Side-chain swaps in a nanobody against 3799_t:CDS:1

The target is 3799_t:CDS:1 from Glomeromycetes, or possibly one domain of it.

Target sequence: MNDQISDSNSKPFPVTTRQSARVINGDHTEVLVLGFIDKILVIISQYGSIGSLIYATLEKSPAPLALSPTTASTPLLGIYPTLYQLYVNEIAQLIRNENQGEQRGVVVGLALKERAENEGTLGNTEVFENAMEMIKECKVW

Starting nanobody, numbered sequentially rather than by an antibody scheme: QVQLQESGGGLVQAGGSLRLSCAASGSDEGLEFMTWYRQAPGKQREWVATMFMDDETMYASSVEGRFTLSRDNAKNTVYLQMNSLKPEDTAVYYCNLLQDTGLYWGQGTQVTVSS

Predicted starting complex, target first:
């Protein structure tokens, strides 16, 4: 009579998790988005691991005429090439544009395959544009 | 304090060309990371093209092959050459500059492509 199965749903720290995967130009690409209480973690990986981590703060005002900075970023781990700066800036702007009230900082994890010079910018563009679509599918904001 | 000024917008017929300019002032660091965005009425702002510090470029798939970035470091200016314009290219075009101190925006320049 007293063998009630305990429901462990009481009090776990809730972490909203969304994920998406695509094959882009033959490369398996995964997006994972985690909503912690004080941070949003966005991971984009073509290696199945996290390469670099970058912290970004979101600006509260989306004013198009603003002359002040709207996003600041700090590399936490790994490399931070200029292509990764484009990802971080666009992710921060995407989140801000979709939720003006979002107060959490954003941690971006990036592990992208290096493109050879002769593959040109078309491969990088295709990954970038697809990754942004995948992130929009995975919103936790 | 960095300020950006876009210019070169206007009205053009489909198939025509325009060259946009984004001039930066108030920075001694040069043009580290310049991006063009556009926003059509009722739509979200859309990434168009990026000029990286080493002159590598990336273009949105919707403009690849029609738009070309170039730079004049002596004038602290990035140019967006827009060829084969379509009515779908009608928007306010904004440039921005990412530096260590943050992301700066210009005020925008209107491009209107009539059919």
């Amino acid at each position: 009579m007293n063998d009630q199965i305990s429901d462990s749903n009481s009090k776990p720290f809730p972490v909203t998790t969304r994920q998406s995967a695509r094959v882009i130009n033959g490369d398996h690409t995964e997006v994972l988005v985690l909503g912690f209480i004080d941070k949003i973690l966005v991971i984009i990986s073509q290696y199945g691991s996290i390469g670099s981590l970058i912290y970004a703060t979101l600006e509260k005002s989306p004013a198009p005429l603003a002359l002040s900075p709207t996003t600041a970023s700090t590399p936490l781990l790994g490399i931070y090439p200029t292509l990764y700066q484009l990802y971080v800036n666009e992710i921060a702007q995407l989140i801000r544009n979709e939720n003006q009230g979002e107060q959490r900082g954003v941690v971006v994890g990036l592990a992208l395959k290096e493109r050879a010079e002769n593959e040109g910018t078309l491969g990088n563009t295709e990954v970038f544009e697809n990754a942004m679509e995948m992130i929009k599918e995975c919103k936790v904001w | 304090q960095v300020q950006l000024q876009e210019s070169g917008g206007g009205l053009v017929q489909a198939g025509g060309s325009l060259r946009l300019s984004c001039a930066a002032s108030g920075s001694d660091e040069g043009l580290e990371f310049m991006t063009w965005y556009r926003q059509a009425p009722g739509k979200q702002r859309e990434w168009v093209a990026t000029m990286f510090m080493d002159d590598e470029t990336m273009y949105a798939s919707s403009v690849e092959g029609r738009f070309t970035l170039s730079r004049d470091n002596a004038k602290n200016t990035v140019y967006l050459q827009m060829n084969s314009l379509k009515p779908e290219d009608t928007a306010v075009y904004y440039c921005n500059l990412l530096q260590d101190t943050g992301l700066y925006w210009g005020q925008g320049t209107q491009v209107t492509v009539s059919s």

All structures and effects on binding are computed rather than measured, and reflect how a structure prediction model judges the interface.

1. Phe52Tyr with Thr57Ile gives a far poorer predicted binder than the starting design, which remains the running best. In the nanobody's CDR2, Phe52 rests against target Thr82, Leu83 and Leu86, while Thr57 only grazes target Thr121. The mutant cannot be placed reliably on the target. A hydroxyl may sit badly beside those leucines, but neither swap is tested alone.

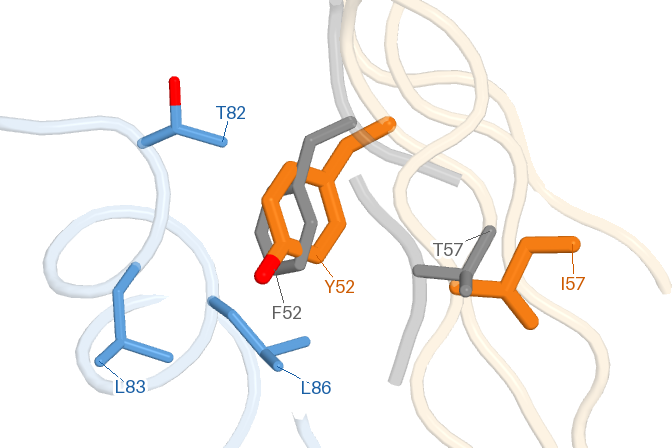
Phe52Tyr and Thr57Ile with target Thr82, Leu83 and Leu86, showing old side chains in gray, new ones in orange and target residues in blue. These views use one predicted model apiece and draw its polar contacts as dashes; the text follows the consensus of the predictions, so the two can differ.

2. Thr50Trp, Met58Ala and Leu103Tyr together make a much poorer predicted binder, with no dependable bound structure. Met58 in CDR2 normally spans target Leu83, Leu86, Thr121, Asn124, Thr125 and Phe128, a surface that alanine is probably too short to cover. Tryptophan may also crowd target Leu86, which Thr50 just reaches, and the CDR3 swap alters a residue whose backbone bonds to target Thr70.

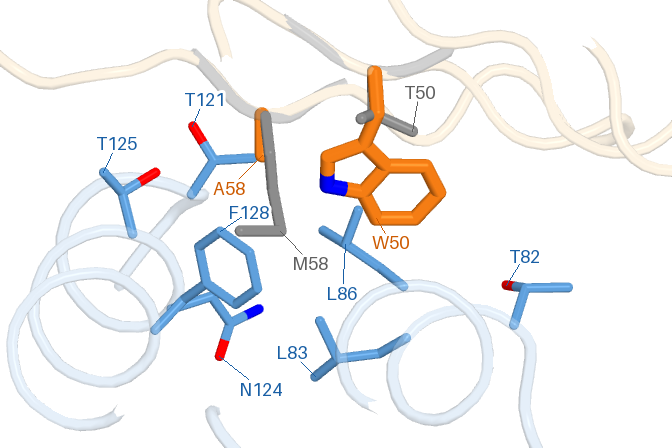
Met58Ala and Thr50Trp laid onto the earlier pose, with target residues including Leu83, Leu86, Thr125 and Phe128.

3. With Thr50Val and Phe52Asn, the nanobody is a far poorer predicted binder. Both CDR2 positions originally meet target Leu86. Valine replaces a hydroxyl with a methyl, and asparagine puts a small amide where a ring lay against hydrophobic side chains. Lost packing is a plausible cause, although the mutant's placement is too uncertain to confirm it.

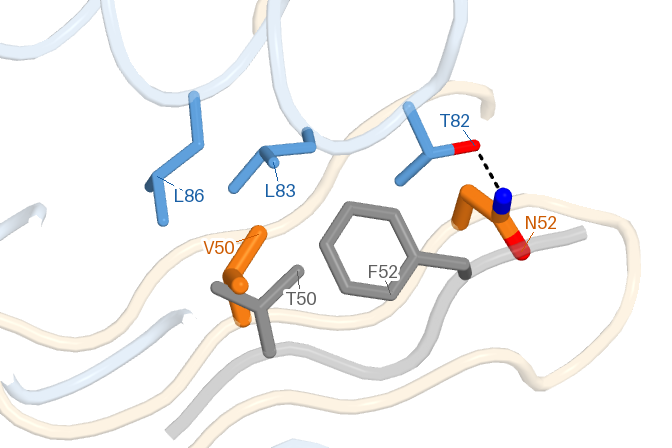
Phe52Asn and Thr50Val with target Thr82, Leu83 and Leu86.

4. The mutant carrying Phe52Ser, Thr101Glu and Leu103Phe is a much poorer predicted binder. Serine removes the ring that meets target Thr82, Leu83 and Leu86. In CDR3, glutamate adds charge near target Pro69, and phenylalanine adds bulk near target Thr70. No trustworthy complex emerges to show which change matters.

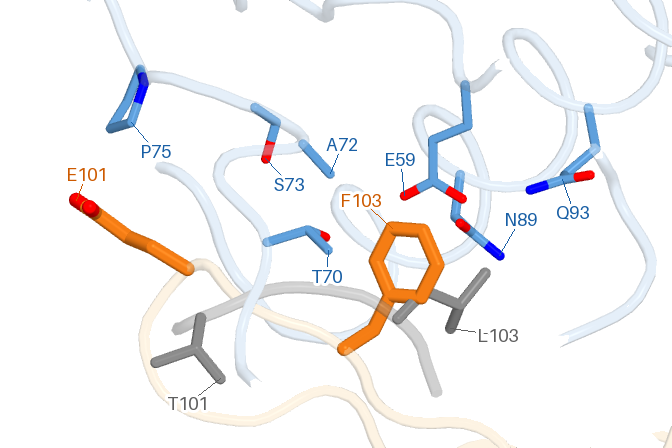
Leu103Phe and Thr101Glu with target residues including Glu59, Thr70, Ala72 and Ser73.

5. Pairing Phe52Tyr with Leu103Tyr yields a far poorer predicted binder, whose position on the target is unresolved. The swaps enlarge the side chains beside target Leu86 and Thr70, respectively. Each tyrosine has appeared in another unfavorable combination, which suggests a poor fit without proving it for either.

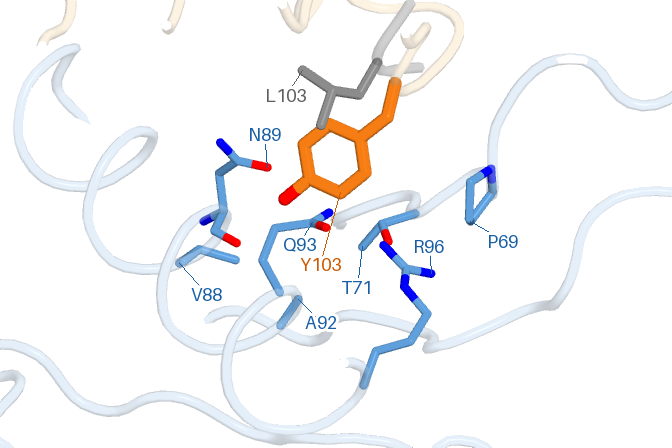
Leu103Tyr with target residues including Pro69, Thr71, Asn89 and Gln93.

6. Tyr59Phe and Leu103Ile leave predicted binding about the same and are not kept. Binder residue 59 hydrogen-bonds to target Thr125 through its backbone, so the bond survives removal of the hydroxyl. Binder Ile103 trades the backbone bond with target Thr70 for packing against Thr71, and binder Phe52 slips off target Leu86, with little net effect.

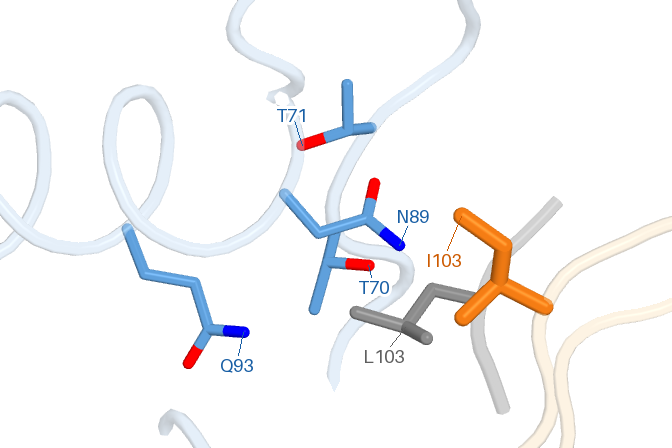
Leu103Ile with target Thr70, Thr71, Asn89 and Gln93.

7. Met58Ile plus Leu98Phe produces a much poorer predicted binder that settles into no reliable pose. Isoleucine is hydrophobic like methionine, but it branches next to the backbone and may fit less well between target Leu86 and Thr125. The CDR3 swap, which adds a ring where Leu98 skims target Gln85, could also contribute.

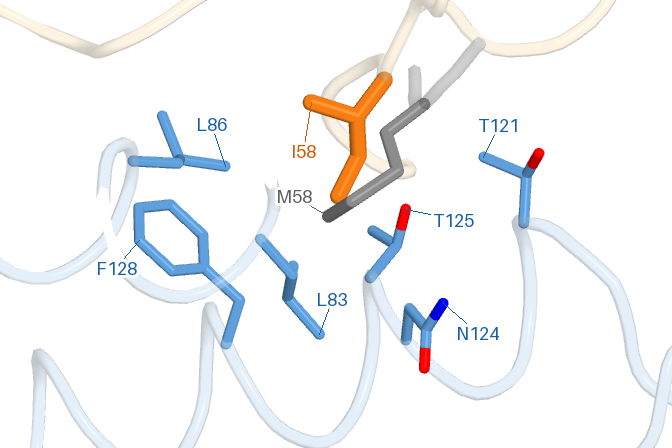
Met58Ile with target Leu83, Leu86, Thr121, Asn124, Thr125 and Phe128.

8. Combining Thr57Lys, Met58Ile and Thr101Gly makes a far poorer predicted binder. The two binder threonines have only glancing contacts, with target Thr121 and Pro69 respectively, whereas Met58 is extensively engaged. Suspicion therefore falls on Ile58, shared with the previous mutant, though again the new contacts cannot be established.

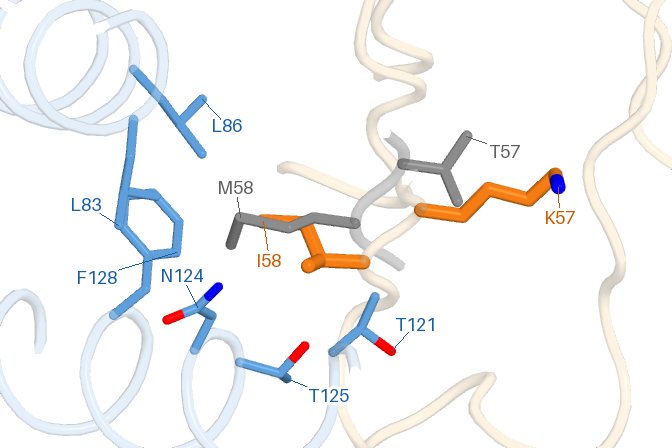
Met58Ile and Thr57Lys with target residues including Leu86, Thr121, Thr125 and Phe128.

9. Phe52Ile, Leu98Phe and Gly102Ser result in a poorer predicted binder. Binder Ile52 loses target Leu83 and Leu86 and hardly reaches Thr82. In CDR3, Phe98 gains packing against target Tyr80 and Gln85, while Ser102 keeps only a faint contact with target Thr71. The added packing apparently does not repay what CDR2 gives up.

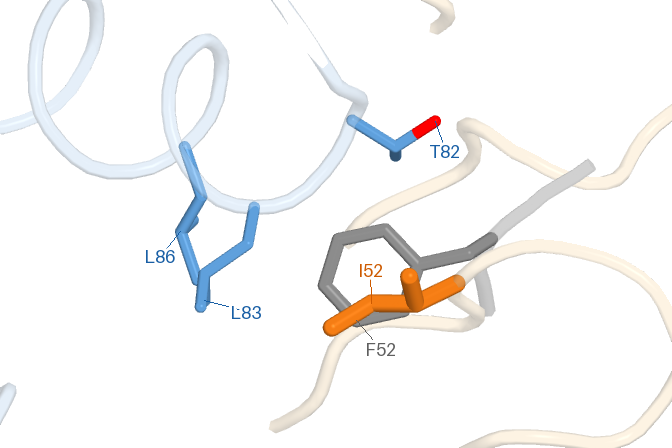
Phe52Ile with target Thr82, Leu83 and Leu86.

10. After Thr50Asp and Tyr59Ser, the nanobody is a much poorer predicted binder with no credible placement. Aspartate brings a charge next to target Leu86, where shedding water would probably be costly. Serine could in principle keep the backbone bond to target Thr125, but the lost ring may help support CDR2.

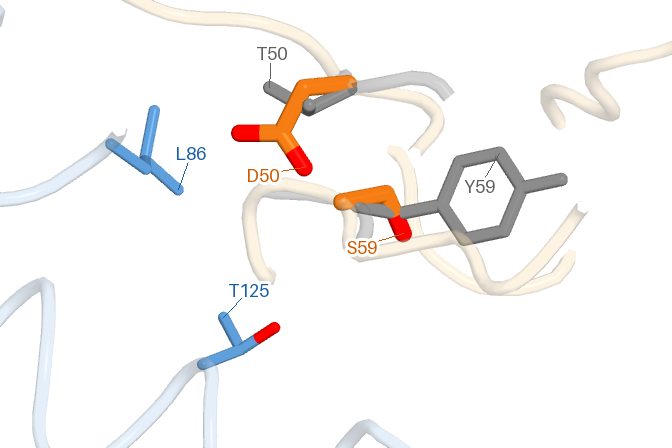
Tyr59Ser and Thr50Asp laid onto the earlier pose, with target Leu86 and Thr125.

11. Phe33Leu with Phe52Met is about as good a predicted binder as the running best and is set aside. In CDR1, residue 33 keeps target Leu86 and exchanges Gln85 for Thr82. Binder Met52 retains target Thr82 and Leu83 but not Leu86. Neither aromatic ring seems essential when these hydrophobic side chains stand in.

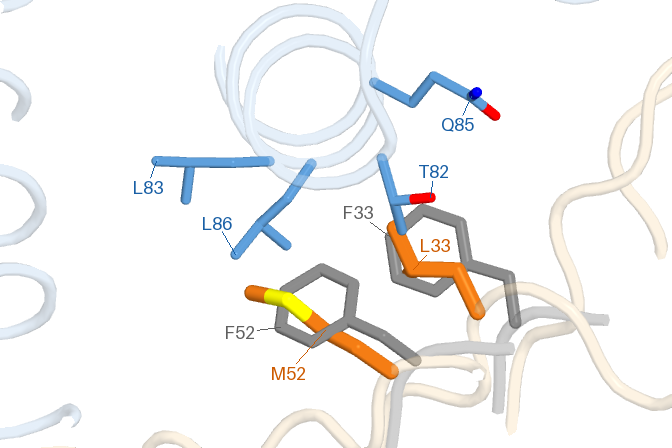
Phe52Met and Phe33Leu with target Thr82, Leu83, Gln85 and Leu86.

12. Met58Glu and Asn96Ser give a far poorer predicted binder, and its bound geometry is uncertain. Glutamate has roughly methionine's reach, but its charge is probably unwelcome among target Leu83, Leu86 and Phe128. The accompanying swap shortens a CDR3 side chain that lightly contacts target Asn89 and Gln93.

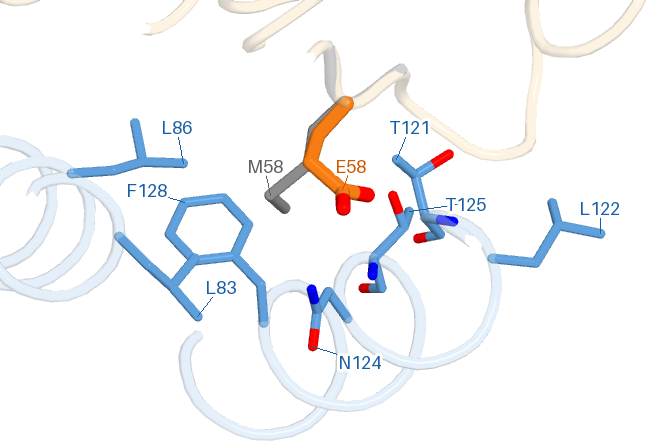
Met58Glu laid onto the earlier pose, with target residues including Leu83, Leu86, Leu122 and Phe128.

13. Introducing Phe52Asp and Leu103Asp makes the nanobody a poorer predicted binder. Its Asp52 holds on to target Thr82 but loses Leu83 and Leu86. Its Asp103 gives up the backbone bond to target Thr70, and neighboring Tyr104 comes away from target Pro69. CDR2 and CDR3 both loosen, so either could account for the decline.

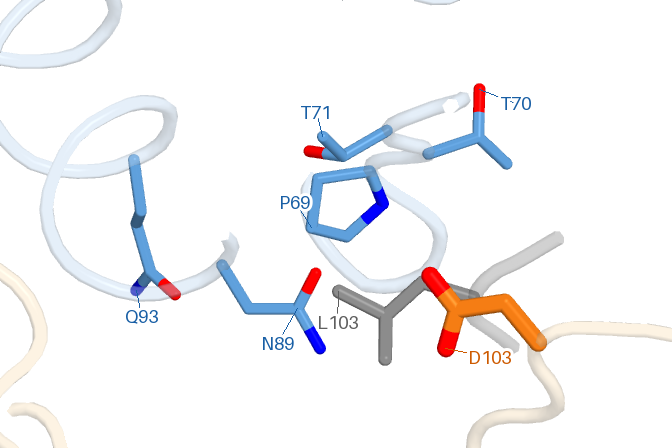
Leu103Asp with target Pro69, Thr70, Thr71, Asn89 and Gln93.

14. Leu98Ile, Thr101Asn and Gly102Lys make a better predicted binder, which replaces the starting design as the running best. The new CDR3 side chains touch the target only lightly: Ile98 at target Gln85 and Asn89, Asn101 along target Thr71 to Ser73, and Lys102 at target Thr71. Elsewhere, binder Tyr37 gains packing with target Gln93 and binder Leu103 with target Thr71, while binder Phe52 loses target Leu86. The benefit may come from a subtle reseating, as the direct contacts do not clearly explain it.

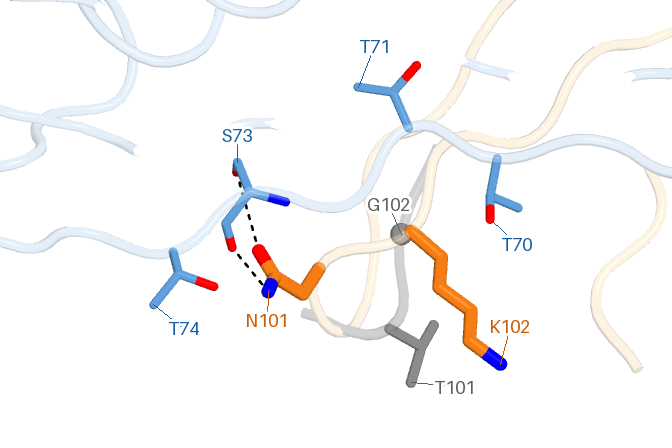
Thr101Asn and Gly102Lys with target Thr70, Thr71, Ser73 and Thr74, the old binder laid onto the new pose.

15. Adding Phe33Leu and Met58Leu gives a better predicted binder, and both swaps are carried forward. Binder residue 33 moves from target Thr82 and Leu86 to Gln85. Binder Leu58 keeps target Thr121, Asn124 and Thr125 but releases Leu83, Leu86 and Phe128. In CDR3, Asn96 gains a hydrogen bond to target Asn89 and Asn101 pairs its backbone with target Ala72, although Leu103 loses packing with target Thr71 and Asn89. The new bonds may outweigh the lost packing. Leucine may also suit position 58 because, like methionine, it is hydrophobic and unbranched at the beta carbon.

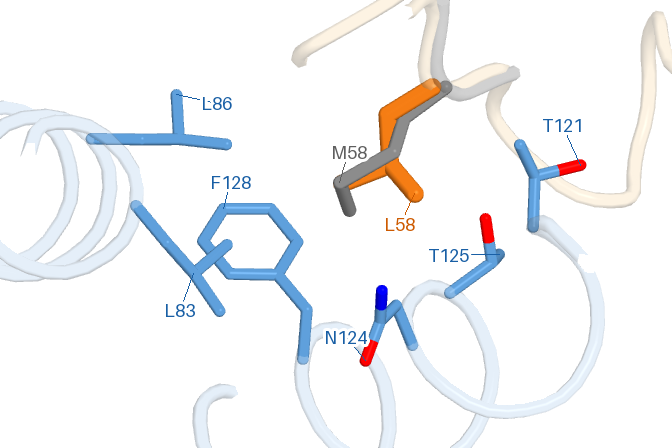
Met58Leu with target Leu83, Leu86, Thr121, Asn124, Thr125 and Phe128.

16. The Phe52Leu and Leu58Pro mutant is a far poorer predicted binder than the running best. Its Leu52 retains only target Thr82, and its Pro58 only target Thr121. Hydrogen bonds from binder Tyr37 to target Gln93 and from binder Asn96 to target Asn89 also disappear. Proline constrains the backbone and lacks an amide hydrogen, so it may distort this stretch of CDR2.

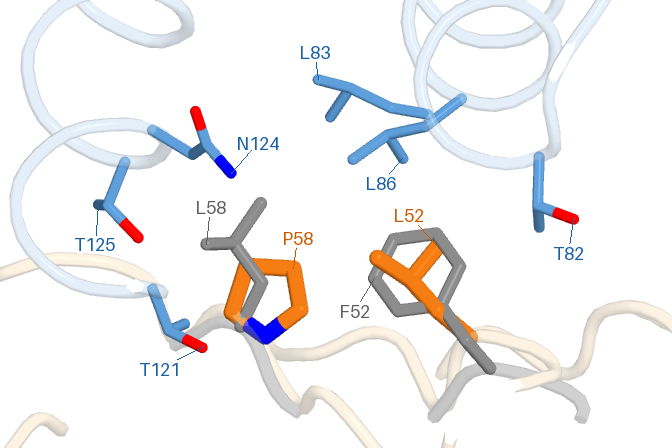
Leu58Pro and Phe52Leu with target Thr82, Leu83, Leu86, Thr121, Asn124 and Thr125.

17. With Phe52Asp and Asn101Gly, predicted binding is essentially unchanged, and the running best stands. Binder Asp52 leaves target Thr82 and Leu83 to hydrogen-bond with Thr121, and it joins binder Thr50 and Leu58 against target Leu122. Binder Gly101 preserves the backbone pairing with target Ala72 but has no side chain to bond with Ser73. Binder Tyr37 also loses its bond to target Gln93. Gains and losses may roughly cancel.

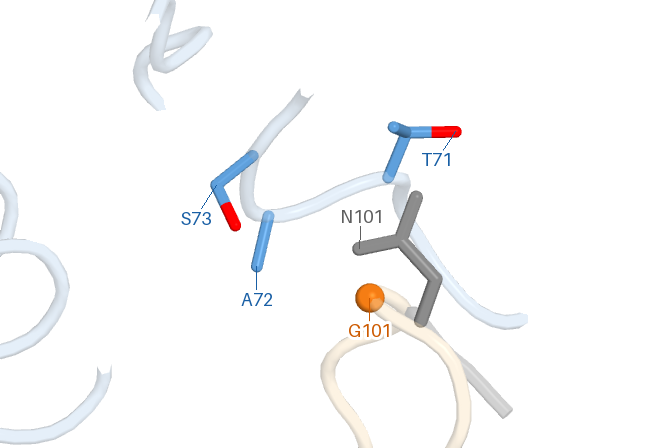
Asn101Gly with target Thr71, Ala72 and Ser73.

18. Gly30Val together with Phe52Asp yields a better predicted binder and becomes the running best. Val30 in CDR1 makes no consistent target contact. Binder Asp52 again bonds to target Thr121 and gathers around target Leu122 with binder Thr50 and Leu58, and Leu58 also reaches target Phe128. Hydrogen bonds from binder Tyr37 and Asn96 to target Gln93 and Asn89 are lost. Keeping Asn101 may let the new CDR2 contacts pay off, although an indirect effect of Val30 cannot be excluded.

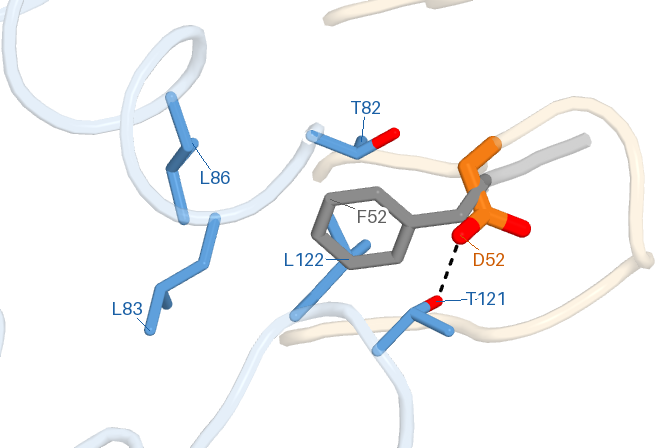
Phe52Asp with target Thr82, Leu83, Leu86, Thr121 and Leu122.

Mutant 18 is the overall best and a far better predicted binder than the starting design, with a confidently modelled interface. It carries Gly30Val, Phe33Leu, Phe52Asp, Met58Leu, Leu98Ile, Thr101Asn and Gly102Lys.

Final sequence: QVQLQESGGGLVQAGGSLRLSCAASGSDEVLELMTWYRQAPGKQREWVATMDMDDETLYASSVEGRFTLSRDNAKNTVYLQMNSLKPEDTAVYYCNLIQDNKLYWGQGTQVTVSS

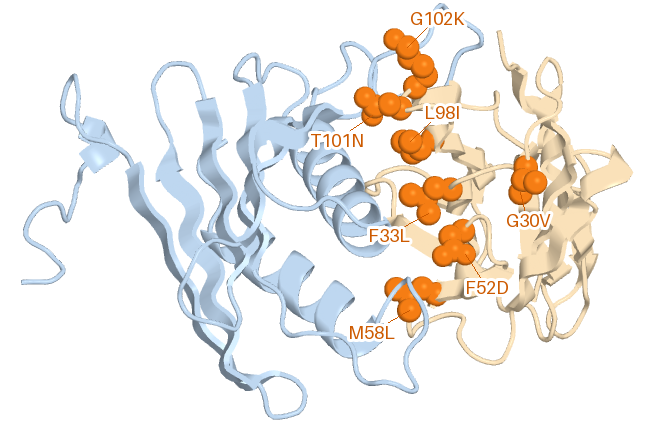
The final complex, with the target in pale blue, the binder in pale orange and side chains that differ from the start as orange spheres.

Because the swaps come in groups, the preferences of single positions are inferences. In CDR2, the predictions favor a hydrophobic residue 58 without beta branching, with leucine lying against target Leu122, Asn124, Thr125 and Phe128. They also favor keeping the small, neutral Thr50 beside target Leu86 and Leu122. Binder position 52 depends on context. Phenylalanine or methionine serves against target Thr82 and Leu83, whereas aspartate bonds to target Thr121 in designs that already carry Leu33, Leu58 and the revised CDR3.

In CDR3, the predictions favor backbone pairing with the target loop, from Asn101 to target Ala72 and from Leu103 to target Thr70. Polar side chains at binder positions 101 and 102 bond to target Ser73 and Thr71, and the aliphatic Ile98 meets target Ala72 and Asn89. The unchanged framework also carries much of the modelled interface: Tyr37 bonds to target Glu90, Arg45 to target Gln93, Ser61 to target Glu129 and Trp105 to target Glu59, while Trp47 covers target Phe128.

The predictions disfavor combinations that put alanine, isoleucine, glutamate or proline at binder position 58, tryptophan, valine or aspartate at 50, or an aromatic ring or aspartate at 103. Tyrosine, asparagine, serine, isoleucine and leucine at 52 likewise appear only in poorer predicted binders.